Biochemist: The target is filamentous hemagglutinin from Gammaproteobacteria, possibly a single domain: MQRLDAGDEFNKVQSKNYPNNEVYIQRPDGNGYYRVDSYNPIKGEIVSRKLTQLSEVSEATAKSYISEAITKYPSGATIAKVPSSGSLGGQKLQGTVILEVPPQNGVIPKAILDSANKAGVLIRDTNGKVY

The starting binder is a nanobody, numbered sequentially along its chain: QVQLVESGGGVVQPGRSLRLSCAASGFTGPIAAVGWYRQAPGKQRELVASILSILDEINYADSVKGRFTISRDNSKNTMYLQMNSLKPEDTAVYYCAARTLTGGVYSEPYWGQGTQVTVSS

In silico complex, binder last:
């Protein structure tokens, strides 16, 4: 039995709100895969999930979450043709890349919001608030 | 105009080394992924080695791990493939490729013309 940390539990709870979870995405070099936390092709939601308070981590750390999401799971990336992908295999990811976080306790610094906007990444909490 | 130009191919004996170069020019966006690919006669093109620049990730095909090293010199806008302990099965046309990432979208790959590597006694 695998021991769960808070981030794993957060991911498991929130994944119940999405039709597709742990979706394999082809790497841009064509070799191997990244795994996106959740995906809804109907609503156009490509979800990278972090249990974090963006006002409480360094600016560099918050920006790295944004950079990771857009680099690994950009719109237009190919969903891997593996058995777990089912009918999604071979399709292109479509929609907006979302950095999903818990409700934020503090004001997200403008530099982080600007970085997300520039990258095309939407910051959204689990209550649906868009920052 | 975007260009990728490979050089350094040739005919060598098994066990010897070659160093391939790929010079890039004309790119207007940031290059986010670069790689070497190869295609032997009658086979599909396969990845040999790659650098995913933003994530600082380097990948190698299993068949070349420990023998080949990919590197990049940003000051010369050039990518290299050091190929040691060459084997006859490494015989192929080697291509470099690059992709840009702009506004959250990877470009389709830009390809070089290829350089032949032949490992034969």
């Amino acid at each position: 039995m695998q021991r769960l940390d808070a981030g794993d539990e957060f991911n498991k709870v929130q994944s119940k709100n999405y039709p597709n979870n742990e979706v394999y995405i082809q790497r841009p070099d064509g070799n191997g895969y990244y795994r996106v936390d959740s995906y809804n092709p109907i609503k156009g939601e490509i979800v990278s999930r972090k249990l974090t308070q963006l006002s409480e981590v360094s600016e560099a750390t918050a920006k790295s979450y944004i950079s990771e999401a857009i680099t690994k799971y950009p719109s237009g990336a190919t969903i891997a043709k593996v058995p777990s992908s089912g009918s999604l295999g071979g399709q292109k990811l479509q929609g907006t890349v979302i950095l999903e976080v818990p409700p934020q306790n503090g004001v997200i610094p403008k530099a982080i919001l600007d970085s997300a906007n520039k990258a095309g990444v939407l910051i959204r909490d689990t209550n649906g608030k868009v920052y | 105009q975007v260009q990728l130009v490979e050089s350094g191919g040739g005919v060598v004996q098994p066990g010897r080394s070659l160093r391939l170069s790929c010079a890039a020019s004309g790119f207007t966006g940031p290059i986010a992924a670069v790689g070497w690919y190869r295609q032997a006669p009658g086979k599909q093109r396969e990845l040999v080695a790659s650098i995913l620049s933003i994530l600082d990730e380097i990948n190698y095909a299993d068949s070349v791990k420990g023998r080949f090293t990919i590197s990049r010199d940003n000051s010369k806008n050039t990518m290299y493939l050091q190929m040691n302990s060459l084997k006859p099965e490494d015989t192929a046309v080697y291509y470099c490729a690059a992709r840009t990432l702009t506004g959250g979208v990877y470009s389709e790959p830009y390809w070089g013309q290829g350089t032949q590597v032949t490992v034969s006694s």

Where do they meet?

Structural biologist: Around the target's Pro28–Asp29 loop, the strand residues Arg27 and Tyr34, and a helix carrying Thr71. The nanobody uses its CDR2 and CDR3 loops and part of its framework. Every structure and binding verdict here comes from computation rather than experiment.

Biochemist: In CDR3, Arg99 rests on target Pro28 and hydrogen-bonds to its backbone. Is R99F predicted to bind more strongly, more weakly, or the same?

Structural biologist: Far more weakly, with no reliable pose. Phenylalanine's side chain cannot donate that hydrogen bond, which probably matters.

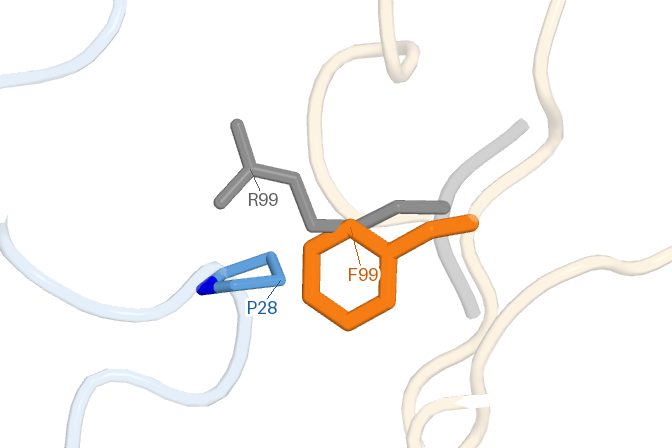
R99F overlaid on the earlier pose near Pro28, with the old side chain gray, the new one orange and target residues blue. Dashes in these pictures mark polar contacts in a single prediction; only those that persist from model to model count as bonds in the text.

Biochemist: Leu52 in CDR2 also lies against target Pro28. Which is expected to bind more tightly, L52V or the running best?

Structural biologist: The running best, by far. The variant's placement is uncertain; valine may be too short to cover the proline ring.

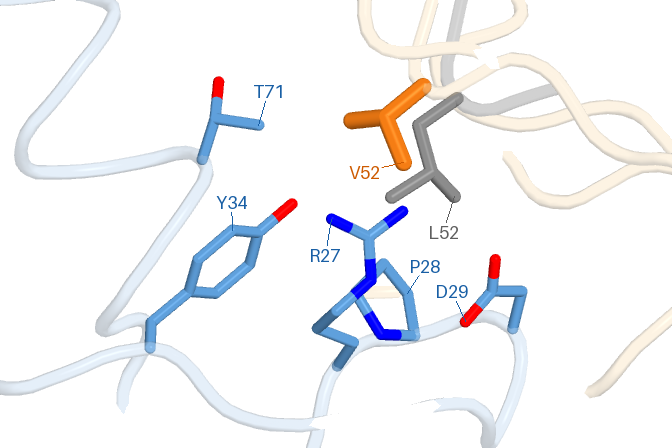
L52V with target Arg27, Pro28, Asp29, Tyr34 and Thr71.

Biochemist: Ser50 in CDR2 touches target Asp29 and hydrogen-bonds to it. Is S50G predicted to bind worse?

Structural biologist: Yes, much worse, and no clear pose emerges. Glycine removes the hydroxyl, presumably depriving the carboxylate of a partner.

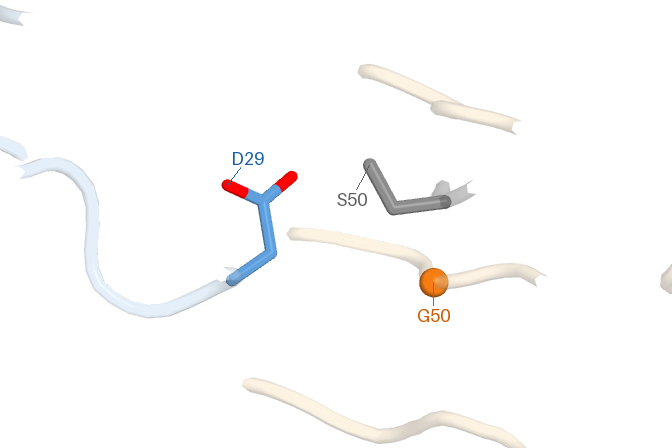
S50G beside target Asp29.

Biochemist: Leu55 in CDR2 nestles among target Tyr34, Glu68, Thr71 and Lys72. Is the modelled effect of L55D on affinity enhancing, neutral or detrimental?

Structural biologist: Detrimental. Its contacts are uncertain, but aspartate likely sacrifices hydrophobic packing while bringing negative charge near target Glu68.

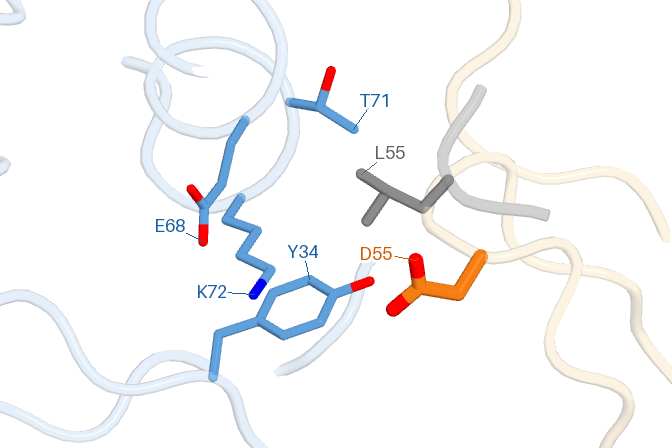
L55D among target Tyr34, Glu68, Thr71 and Lys72.

Biochemist: L52Y replaces the leucine on target Pro28 with an aromatic residue. Stronger, weaker or unchanged predicted binding?

Structural biologist: Weaker, without a dependable pose. Tyrosine may be too bulky to sit against this loop.

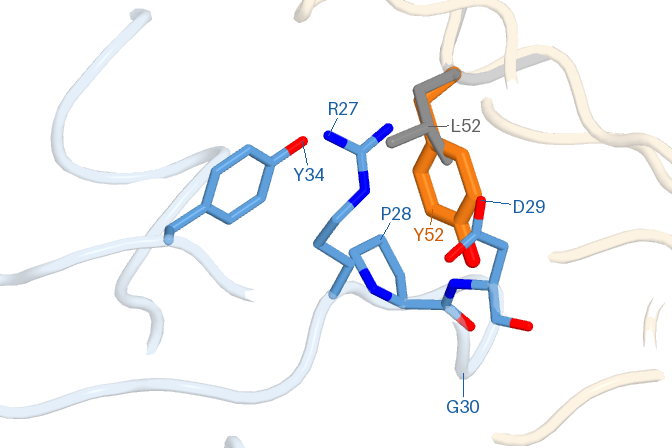
L52Y overlaid on the earlier pose, with target Arg27, Pro28, Asp29, Gly30 and Tyr34.

Biochemist: Tyr106 in CDR3 contacts target Pro28 and Pro74 and hydrogen-bonds to the Thr71 backbone. Is Y106E or the running best modelled as tighter?

Structural biologist: The running best, by a wide margin. The variant cannot be placed reliably. Glutamate offers neither a ring for the prolines nor a hydroxyl, and either loss could matter.

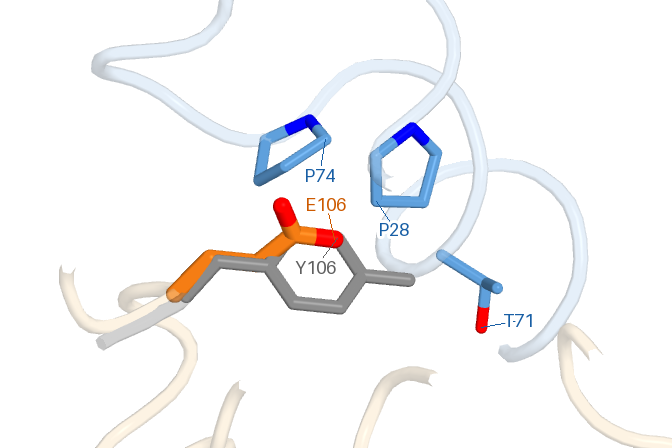
Y106E overlaid on the earlier pose, with target Pro28, Thr71 and Pro74.

Biochemist: L52I swaps the leucine on target Pro28 for its isomer. Should we expect worse binding?

Structural biologist: No, better, and it becomes the running best. Ile52 still touches Pro28, while binder Ile54 loses contact with target Thr71. The contacts don't explain the gain; perhaps different branching fits better at the same size.

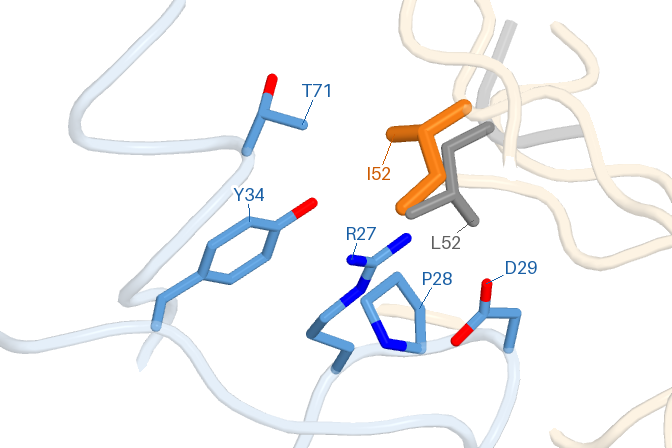
L52I with target Arg27, Pro28, Asp29, Tyr34 and Thr71.

Biochemist: With L52I retained, L55T changes the leucine lying against target Tyr34, Glu68, Thr71 and Lys72. How would you classify its predicted effect on affinity?

Structural biologist: Strongly detrimental, leaving the pose unresolved. Threonine is uncharged, so the problem it shares with aspartate is probably being shorter and more polar than leucine.

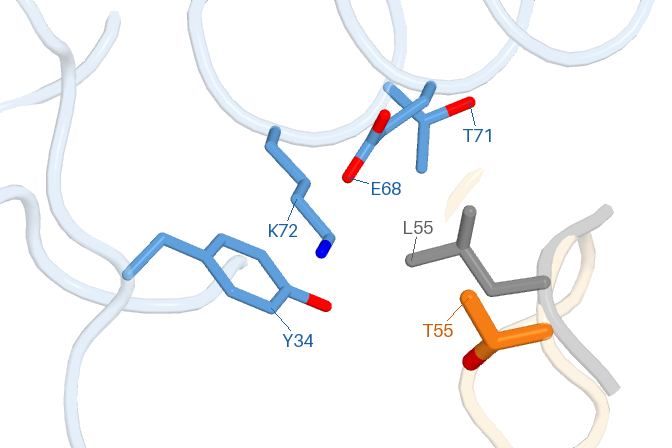
L55T among target Tyr34, Glu68, Thr71 and Lys72.

Biochemist: In the running best, Ala33 of CDR1 touches target Pro28. Does A33M come out as a stronger, weaker or unchanged binder?

Structural biologist: Stronger in the prediction, so it joins L52I in the running best. Met33 lies against target Asp29 instead, and its longer, flexible side chain may fill space beside the loop.

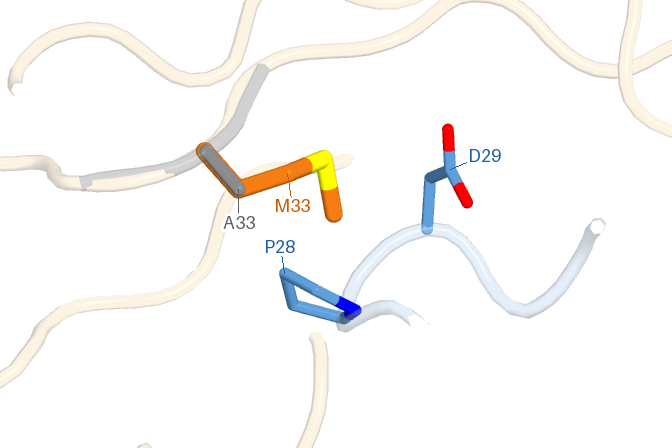
A33M beside target Pro28 and Asp29.

Biochemist: Y106L replaces the tyrosine that spans target Pro28 and Pro74 and bonds to the Thr71 backbone. Which has the higher predicted affinity, this variant or the running best?

Structural biologist: The running best, by a long way. The variant has no trustworthy pose. Hydrophobicity alone apparently cannot replace tyrosine's ring and hydroxyl.

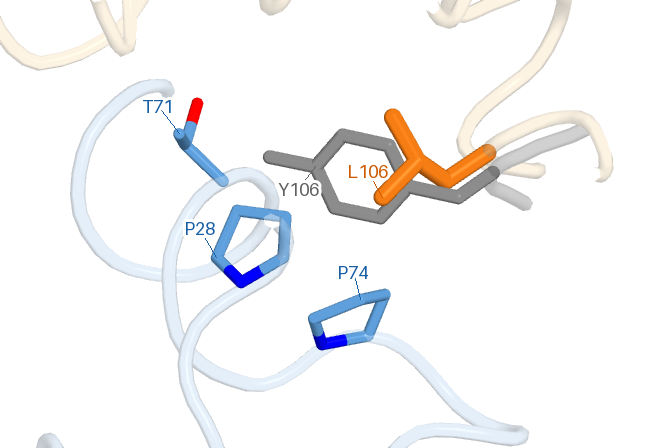
Y106L overlaid on the earlier pose, with target Pro28, Thr71 and Pro74.

Biochemist: Leu101 in CDR3, initially against target Thr71, now touches Ile70. Is L101W expected to bind worse?

Structural biologist: Yes, far worse. Yet tryptophan reaches target Ile70, Thr71 and Pro74. Binder Ile54 and Arg99 regain packing against target Thr71 and Pro28 respectively, while binder Asn59 loses its packing against target Arg27. These contacts don't readily explain the drop; the large ring may strain the fit.

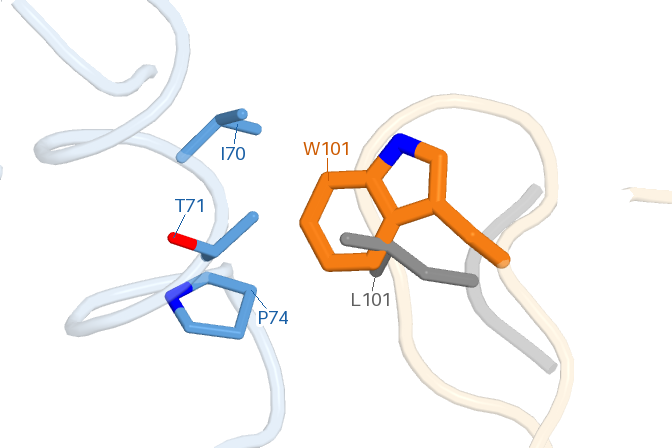
L101W with target Ile70, Thr71 and Pro74.

Biochemist: Binder Arg99 now just hydrogen-bonds to the backbone of target Pro28. Is R99K enhancing, neutral or detrimental for computed affinity?

Structural biologist: About neutral, so arginine stays. Lysine makes the same bond, suggesting that a long, positively charged donor is enough.

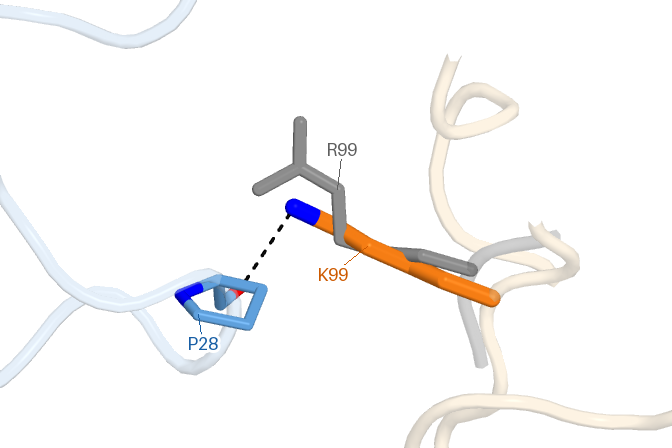
R99K beside target Pro28.

Biochemist: S50M replaces the serine bonded to target Asp29. Where does its predicted binding fall: stronger, weaker or unchanged?

Structural biologist: Much weaker. The nanobody sits differently, and methionine finds no consistent target contact. Losing the hydroxyl and adding bulk may both disturb the original arrangement.

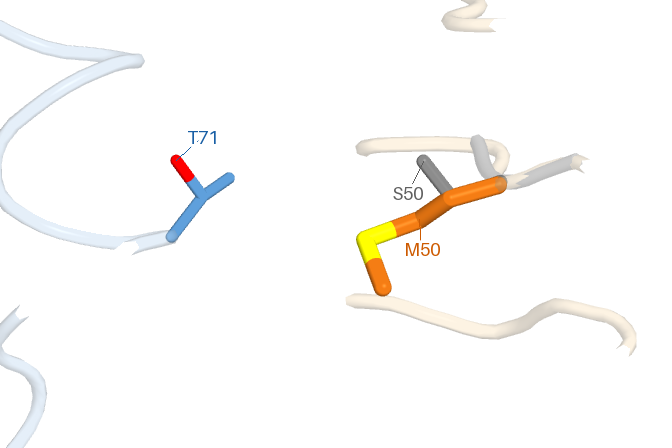
S50M near target Thr71, with the old binder overlaid on the new pose.

Biochemist: Y106I puts isoleucine where tyrosine meets target Pro28, Pro74 and the Thr71 backbone. Against the running best, which is modelled to bind more tightly?

Structural biologist: The running best, by far, and the variant's pose is uncertain. Like glutamate and leucine, isoleucine probably cannot combine flat packing with the backbone hydrogen bond.

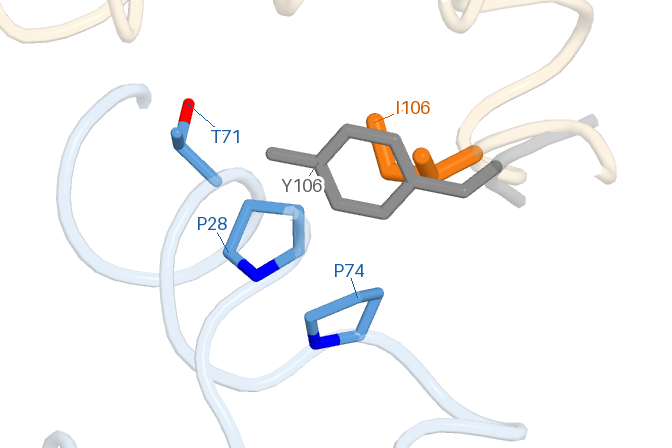
Y106I overlaid on the earlier pose, with target Pro28, Thr71 and Pro74.

Biochemist: L101G removes the side chain touching target Ile70. Is predicted binding worse?

Structural biologist: Yes, much worse. The pose changes, and glycine keeps no stable contact with the target. Taken with tryptophan, this suggests a need for a medium-sized hydrophobic residue, though glycine may also loosen CDR3.

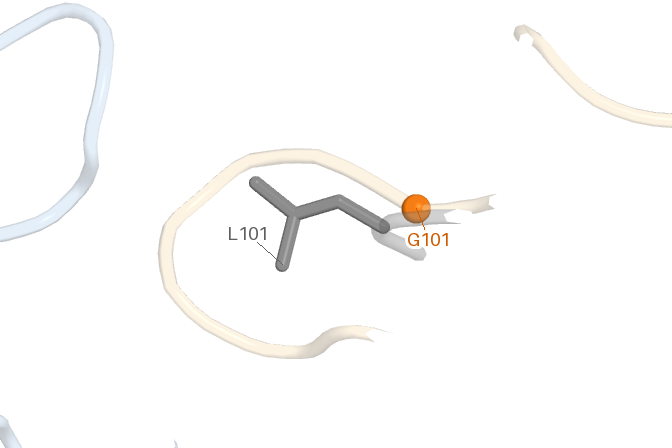
L101G, with the old binder overlaid on the new pose and no target residue close enough to draw.

Biochemist: S50H exchanges the serine bonded to target Asp29 for a larger polar residue. Enhancing, neutral or detrimental for predicted affinity?

Structural biologist: Detrimental. The nanobody adopts another pose, where histidine only grazes target Thr71. The position seems to need both small size and hydrogen bonding.

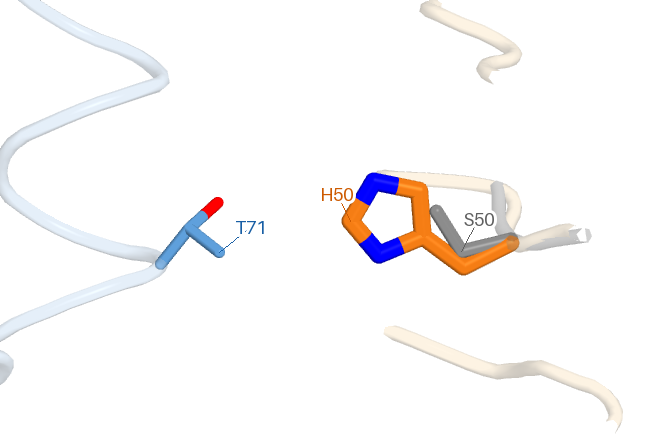
S50H near target Thr71, with the old binder overlaid on the new pose.

Biochemist: Which design ranks highest overall?

Structural biologist: The one carrying A33M and L52I. Its predicted binding is far better than the starting design's, with moderate confidence in the interface.

Its sequence is: QVQLVESGGGVVQPGRSLRLSCAASGFTGPIAMVGWYRQAPGKQRELVASIISILDEINYADSVKGRFTISRDNSKNTMYLQMNSLKPEDTAVYYCAARTLTGGVYSEPYWGQGTQVTVSS

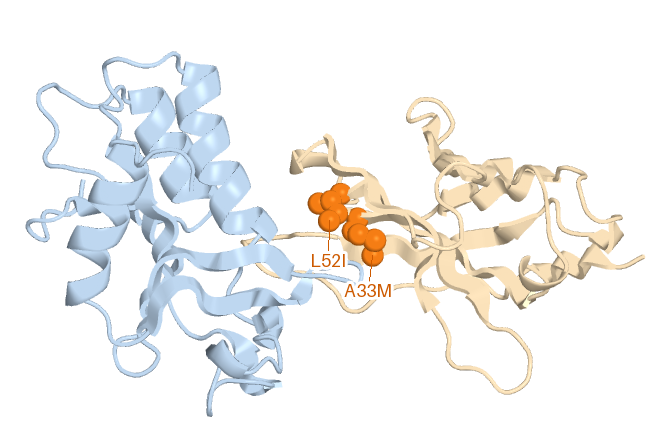
The final complex, with the target pale blue, the binder pale orange, and the A33M and L52I side chains as orange spheres.

Biochemist: So what does this target want from a binder?

Structural biologist: The predictions favor a close fit around its Pro28–Asp29 loop: methionine at binder position 33, a small hydroxyl-bearing serine at 50, isoleucine at 52, and arginine or lysine at 99. Along the helix, they favor leucines at binder positions 55 and 101, with Tyr106 bridging the target's two prolines.

Binder Tyr37, Leu47 and Asn59 also meet the loop, and Glu57 bonds to target Tyr34, but no variant tests their importance.

The predictions disfavor removing the hydrogen-bonding groups at binder positions 50, 99 and 106, placing short polar residues at 55, and either shrinking or enlarging 50, 52 or 101.